# Exploring a minibinder for a Collinsella nucleotide pyrophosphohydrolase

The target is a nucleotide pyrophosphohydrolase from Collinsella.

Target sequence: MTRVKLTSVRTFPHVAPNKPQALKVLEEASETVEACKKWLLADGFQKCNAEQVPADWADAEFNDLMDEIADTIQASCNLAAALGVEDLTPYLARCEERNRHRGRYDE

Starting binder: NLPPGSKKLTREEFENIIELLKPLEDVREKKVLAIFAKYKDSDSPEDDKAEQKELAEADKEFQKELKKRSKEAYEETIAERLRAAQ

A model of the two together, with the target as the first chain:
């Protein structure tokens, strides 16, 4: 599997093209990193101790991580909307082409 | 409440173990950030591959330490539970 499915993201009604709006992206990305660190520890612990620790013990940390990823996507889309952009498709296509040129999709 | 001899962890014990393991993640974070800094101005596929190789080695070291420290944290947690029951 090589794709993550997204739908359109409803943006907030009160967005502005300013530094606080951009800093919200940084805030959510920072929270994603912290959630990922906690999940990696919880998941690794469970896998190292699977006979004693139920397989679902890291589920809460996993769901928290997914929530922070969604918040980061939301914040990014809010910034795009504040700048008057409603469709990121051409920009995502350019991003994919740059990554392909860099060989980042090669096995 | 679990019996003192149970091998199963409470949710509180699990959360405490995660807190005990946090310093290991701090070491990994520093190593990963140093690797990112080394390659931050890279624009070649060769440098991208070198970066991925360094990240993979850092992860291998982390997984080895995580396995060791996880076992120690589990055993310490069970031992503490048994002492508290005396």
């Amino acid at each position: 599997m090589t794709r993550v499915k997204l739908t359109s993201v409803r943006t907030f009604p009160h967005v502005a093209p300013n530094k606080p709006q951009a800093l919200k992206v940084l805030e959510e990305a920072s929270e994603t990193v912290e959630a990922c660190k906690k999940w990696l520890l919880a998941d690794g612990f469970q896998k190292c101790n699977a006979e004693q620790v139920p397989a679902d013990w890291a589920d809460a940390e996993f769901n928290d991580l997914m929530d922070e990823i969604a918040d980061t996507i939301q914040a990014s889309c809010n910034l795009a909307a504040a700048l008057g952009v409603e469709d990121l498709t051409p920009y995502l296509a350019r991003c994919e082409e740059r990554n392909r040129h860099r060989g980042r999709y090669d096995e | 409440n679990l019996p003192p001899g149970s091998k199963k962890l409470t949710r509180e014990e699990f959360e405490n173990i995660i807190e005990l393991l946090k310093p290991l993640e701090d070491v990994r974070e520093k190593k990963v950030l140093a690797i990112f800094a080394k390659y931050k101005d890279s624009d070649s596929p060769e440098d991208d591959k070198a970066e991925q190789k360094e990240l993979a080695e850092a992860d291998k070291e982390f997984q080895k330490e995580l396995k060791k420290r996880s076992k120690e944290a589990y055993e310490e947690t069970i031992a503490e539970r048994l002492r508290a029951a005396q």

All structures and substitution effects described here are computed predictions, not measurements.

## 1. What do D48S, K67I and S70M do together?

In the starting binder, our initial reference, D48 forms salt bridges with target R102 and R104. K67 touches target C48, and S70 touches target F45 and C48.

Prediction: The effect is strongly negative. The variant has no reliable placement on the target, so the contacts cannot tell us which substitution is responsible.

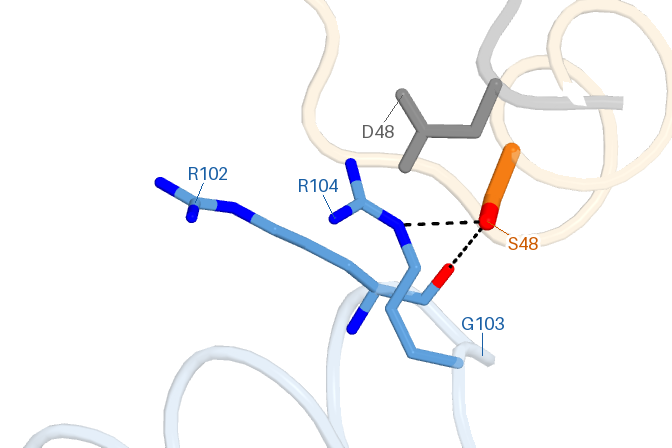
D48S beside target R102, G103 and R104, with the old side chain gray, the new one orange and target residues blue. Throughout, dashed lines are the polar contacts of just the one model drawn; the description keeps to bonds found in a majority of the models.

## 2. What does S70T do alone?

The binder's small S70 sits against target F45 and C48.

Prediction: The calculation disfavors it. T70 touches only F45, while binder L21 and Y74 lose contact with that ring. Threonine's extra methyl group may disturb the surrounding packing.

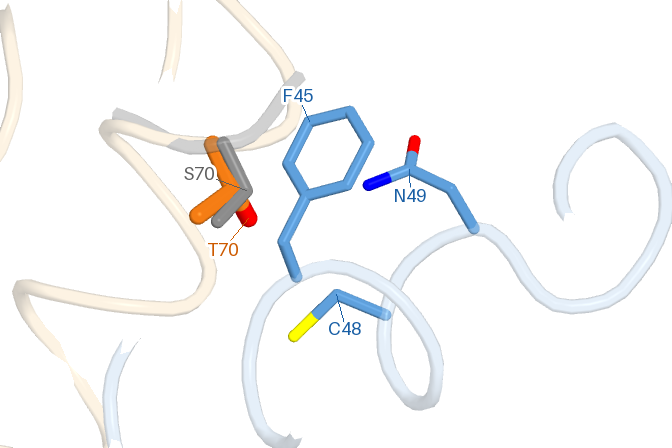
S70T near target F45, C48 and N49.

## 3. How do R11N and L66Y fare?

Binder R11 lies against target W57, hydrogen-bonds to its backbone and pairs with target E61. L66 touches target G44.

Prediction: The pair is very harmful. No dependable complex emerges. Asparagine's shorter reach or tyrosine's bulk could be responsible.

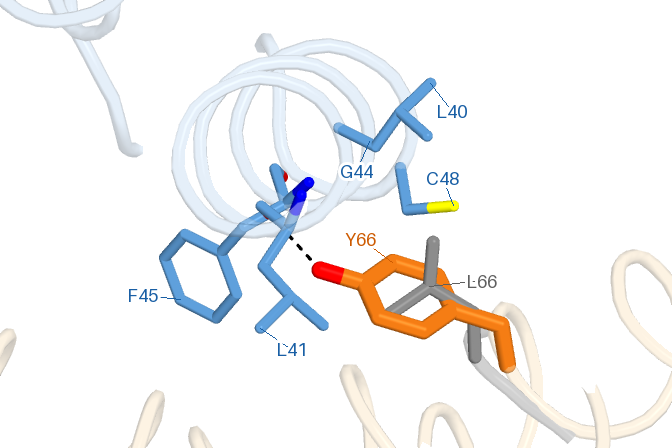
L66Y near target L41, G44 and F45.

## 4. What follows from K22Y, E25L and E29R?

Binder K22 grazes target L41, E25 rests on target K37 and L41, and E29 forms a salt bridge with K37.

Prediction: This variant is inferior by the score. Y22 hydrogen-bonds to target E34 and joins L25 against K37 and L41, but R29 has no lasting partner. Losing the salt bridge may outweigh the added packing.

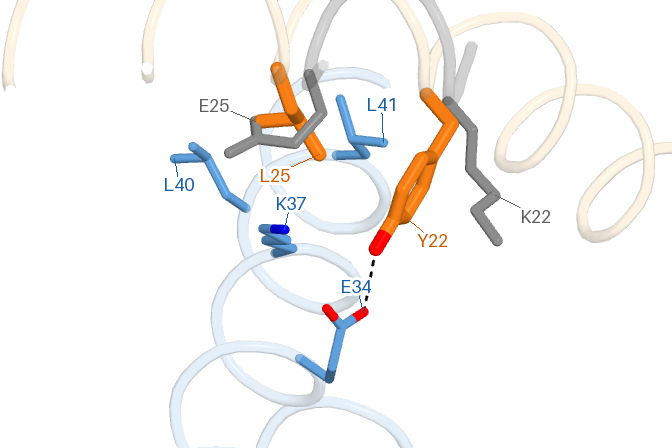
E25L and K22Y beside target E34, K37 and L41.

## 5. What happens with F14I and S42P?

Binder F14 nestles against target A42, F45 and W57, while the loop residue S42 brushes target R102.

Prediction: The calculation strongly disfavors the pair, and the binder's position becomes uncertain. Isoleucine may not fill the space left by the ring, although proline could also reshape the loop.

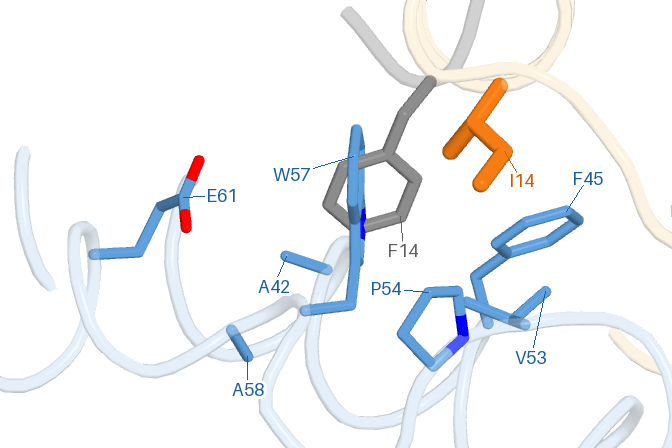
F14I among target A42, F45, V53 and W57.

## 6. How do E15K and E25A compare with the reference?

Binder E15 pairs with target K38 but also sits near the like-charged target E61. E25 lies against target K37 and L41.

Prediction: The effect is positive, and this variant becomes the reference. K15 makes no steady contact, while A25 keeps both neighbors. Binder D26 gains a salt bridge to K37 and F62 reaches target L40, though R11 loses its bridge to E61. Relief of acid-to-acid repulsion or a better nonpolar fit at position 25 could explain the gain.

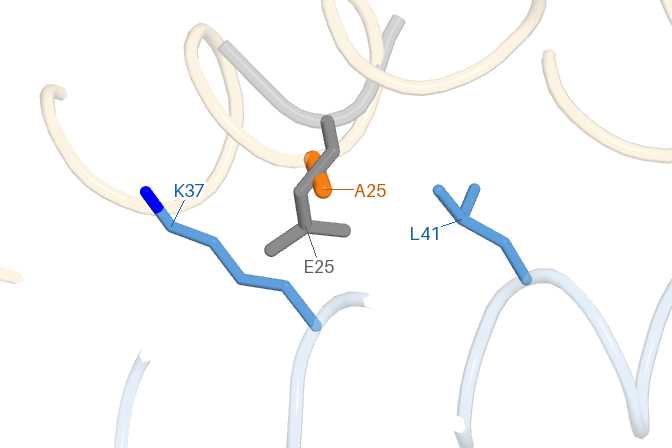
E25A against target K37 and L41.

## 7. What does D48Y change?

Binder D48 pairs its negative charge with target R102 and R104.

Prediction: Tyrosine is favored by the calculation and joins the reference. Y48 lies against target G103 and R104, binder D43 now bridges to R102, and binder P45 reaches G103. The ring probably offers arginine a broad packing surface while D43 takes over the charge pairing.

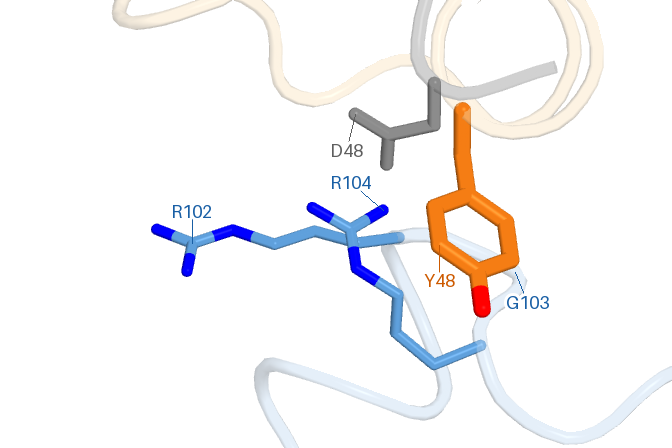
D48Y beside target R102, G103 and R104.

## 8. What is the effect of K8R with L21A?

Binder K8 only skims target Q52, whereas L21 contacts target L41 and F45.

Prediction: The variant is far inferior by the score. R8 remains peripheral, and A21 scarcely reaches L41. Binder S70 and K71 also lose contact with target C48. Removing leucine's hydrophobic bulk is the likelier cause, though it is not tested alone.

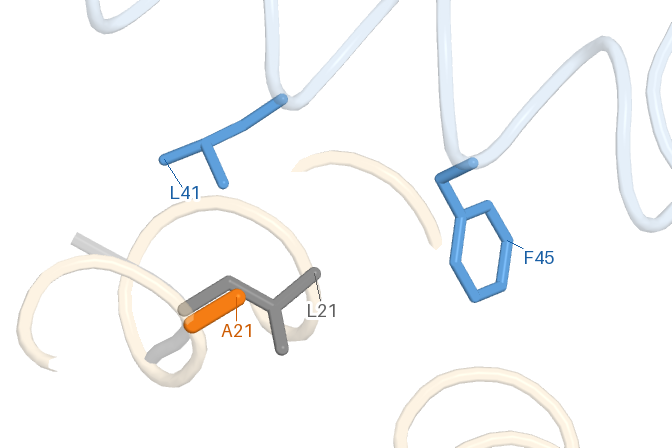
L21A next to target L41 and F45.

## 9. Does K22R make a difference?

In the current reference, binder K22 forms a salt bridge with target E34.

Prediction: The swap is essentially neutral and is not kept. R22 preserves the bridge but sits near the positive target residues K37 and K38. The two basic side chains appear interchangeable here.

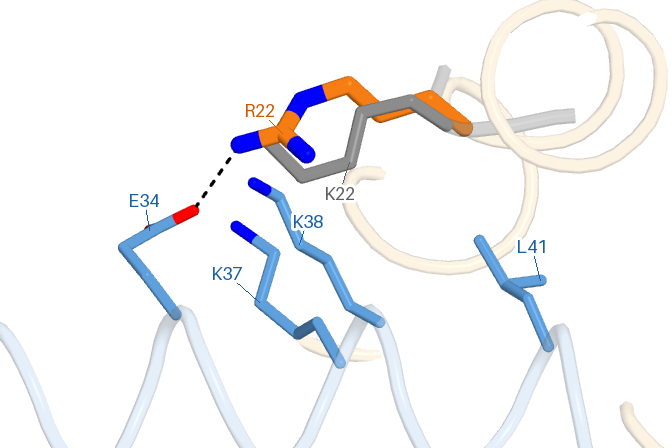
K22R near target E34, K37 and K38.

## 10. What about K7D?

Binder K7, in a loop, makes only glancing contact with target Q52.

Prediction: The charge reversal is harmless, but the reference stays unchanged. D7 settles against Q52 and binder L9 reaches target V53. Charge seems to matter little at this edge.

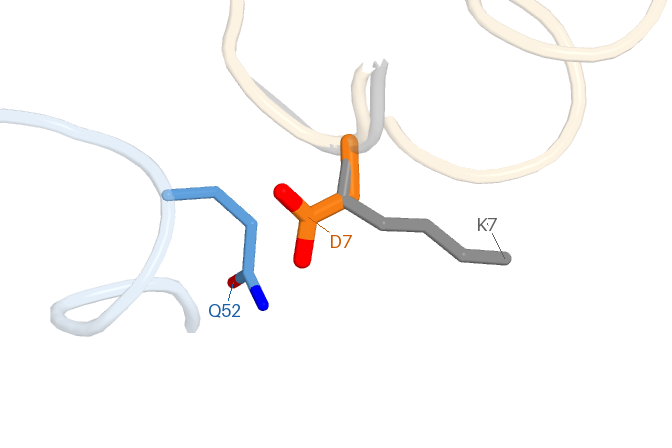
K7D beside target Q52.

## 11. How do F14S and S70A fare?

Binder F14 now touches target A42, F45, V53 and W57, and S70 meets target F45 and C48.

Prediction: The effect is strongly negative. S14 retains only W57, and A70 only F45. Both variants lacking F14 fare badly, suggesting that its ring anchors this hydrophobic patch, although each carries another substitution.

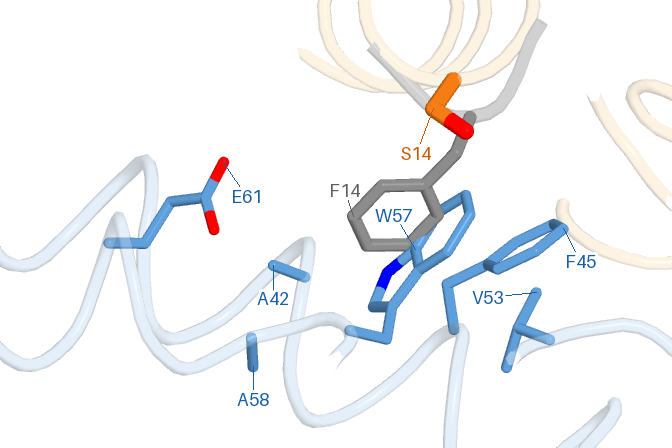
F14S among target A42, F45, V53 and W57.

## 12. What comes of T10I and F62L?

Binder T10 lightly brushes target W57 from a loop, and F62 leans on target L41 from the third helix.

Prediction: The pair is heavily disfavored by the calculation. With no trustworthy arrangement of the complex, the contacts leave the cause unexplained.

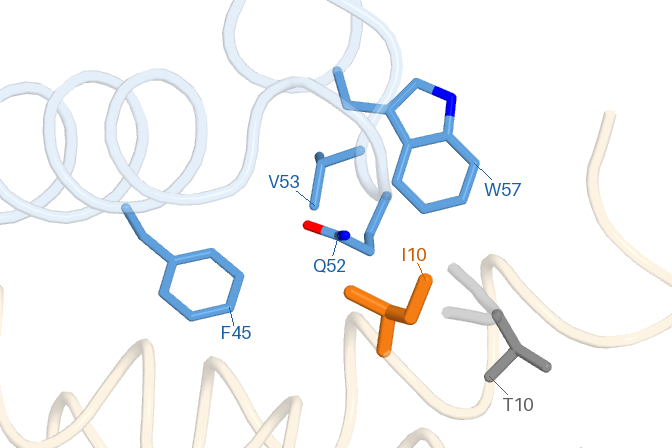
T10I near target V53 and W57, with the variant overlaid on the earlier design's pose.

## 13. What do K22M, D26N and A50K do?

Binder K22 pairs with target E34. D26 pairs with target K37 but lies near the like-charged E34, and A50 has no regular target contact.

Prediction: The score hardly moves, and the reference stands. M22 lies against target K37, K38 and L41, N26 hydrogen-bonds to K37, and K50 finds no partner. The new contacts may roughly repay the lost salt bridges.

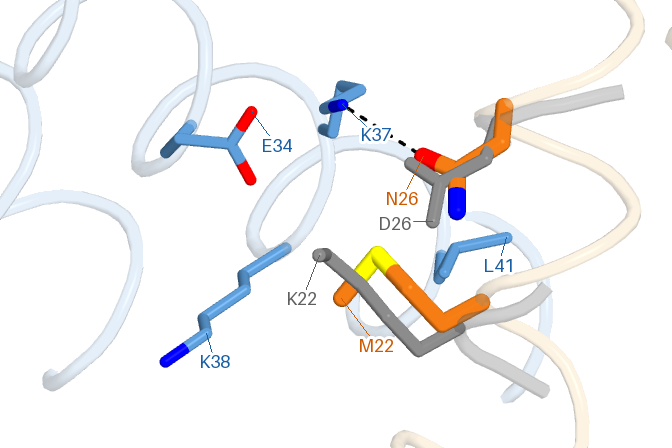
K22M and D26N near target E34, K37, K38 and L41.

## 14. How does the binder respond to A25D and Y48E?

Binder A25 touches target K37 and L41, while Y48 covers target G103 and R104.

Prediction: Together they are harmful. D25 loses L41, and E48 loses G103 while gaining a salt bridge to R104. Binder K22 and E29 lose their own bridges. Both sites may value packing over added negative charge.

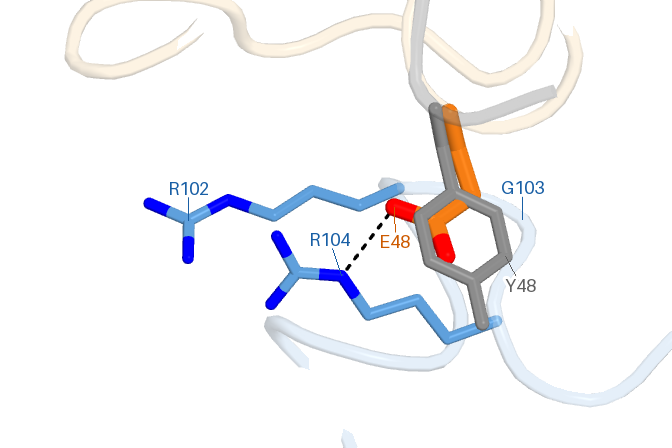
Y48E beside target R102, G103 and R104.

## 15. Does K67E matter?

Binder K67, on the third helix, rests against target C48.

Prediction: The effect is negligible, and K67 is retained. E67 still touches C48, although binder S70 no longer does. The contact at position 67 probably relies on the carbon stem common to lysine and glutamate.

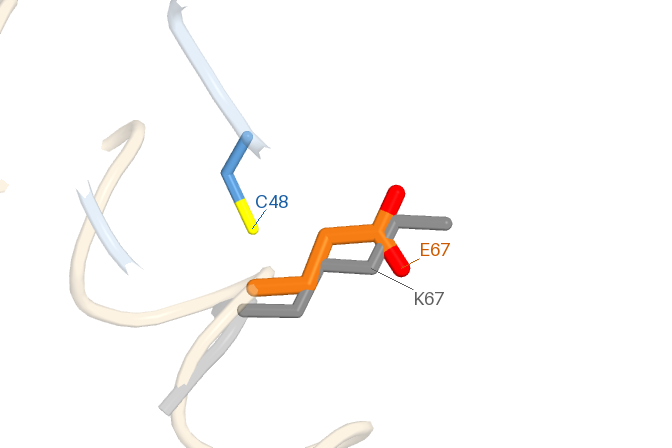
K67E next to target C48.

## 16. What happens with L24V, D26N and E75D?

Neither L24 nor E75 of the binder steadily touches the target. D26 bridges to target K37 while lying near target E34.

Prediction: This variant is superior by the score and becomes the reference. V24 reaches target L41, N26 hydrogen-bonds to K37, and D75 stays off the interface. New packing and less repulsion from E34 may both contribute, but D26N also appears in neutral variant 13, and no substitution can take sole credit.

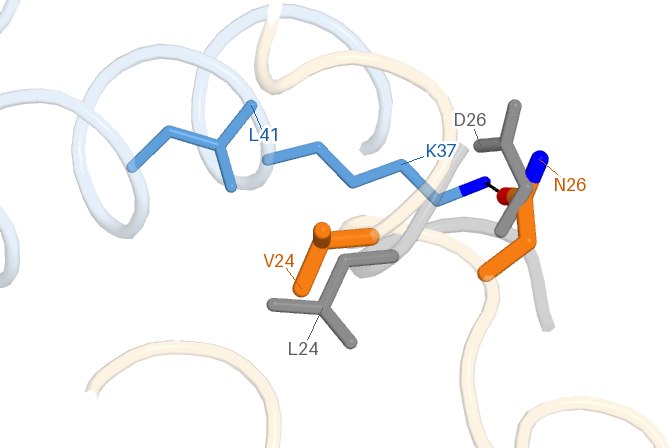
D26N and L24V beside target K37 and L41.

## 17. What does L66Y do alone?

Binder L66 now sits against target L41.

Prediction: The substitution is very harmful. Y66 contacts target L41, G44 and F45 and hydrogen-bonds to the backbones of L41 and F45. However, binder L9, L21 and V24 each lose a hydrophobic contact, so the large ring may be pushing other parts of the interface apart.

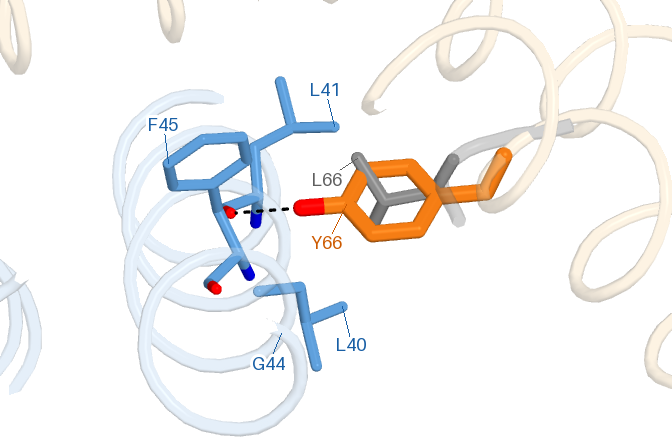
L66Y among target L40, L41, G44 and F45.

## 18. How does L66H compare with the reference?

Histidine replaces the same binder leucine, which touches target L41.

Prediction: The change is harmless, with no clear gain, and is not carried forward. H66 touches target L41 and G44 and hydrogen-bonds to the L41 backbone. Its smaller ring may fit more easily than tyrosine's, but packing is lost elsewhere here too, so the contacts only partly explain the difference.

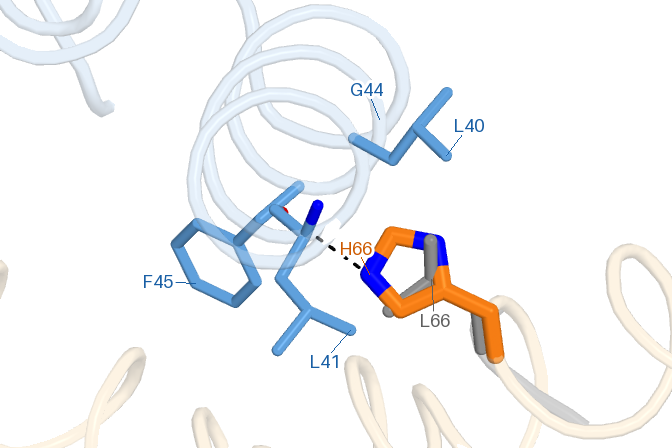
L66H among target L40, L41, G44 and F45.

## What this target wants from a binder

The best design is variant 16, which carries E15K, L24V, E25A, D26N, D48Y and E75D. It is far superior to the start by the score, and its interface is predicted with confidence.

Final binder: NLPPGSKKLTREEFKNIIELLKPVANVREKKVLAIFAKYKDSDSPEDYKAEQKELAEADKEFQKELKKRSKEAYDETIAERLRAAQ

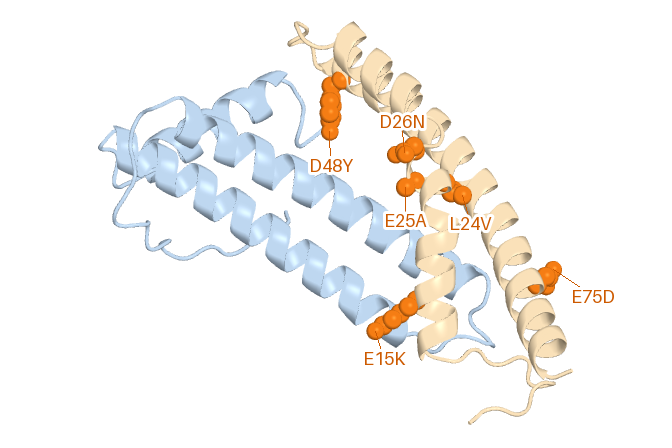
The final complex, with the target pale blue, the binder pale orange and side chains that differ from the start as orange spheres.

The predictions favor hydrophobic cover for target L41, A42, F45, V53 and W57. Binder F14 and L21 appear central, supported by L9, I17, I18, V24 and Y74, with R11 reaching the W57 backbone and F62 beside target L40.

Near target K37, they favor a binder with small A25, neutral polar N26 and acidic E29. At the target's R102–R104 stretch, they prefer aromatic Y48 alongside acidic D43.

The changes to avoid on the binder are threonine at position 70 and tyrosine at 66, each disfavored alone. Shrinking F14, L21 or F62 also looks risky, though that evidence comes from combined substitutions. Binder positions 7 and 67 tolerate charge reversal. Overall, the predictions favor preserving the hydrophobic fit over adding a hydrogen bond or salt bridge at its expense.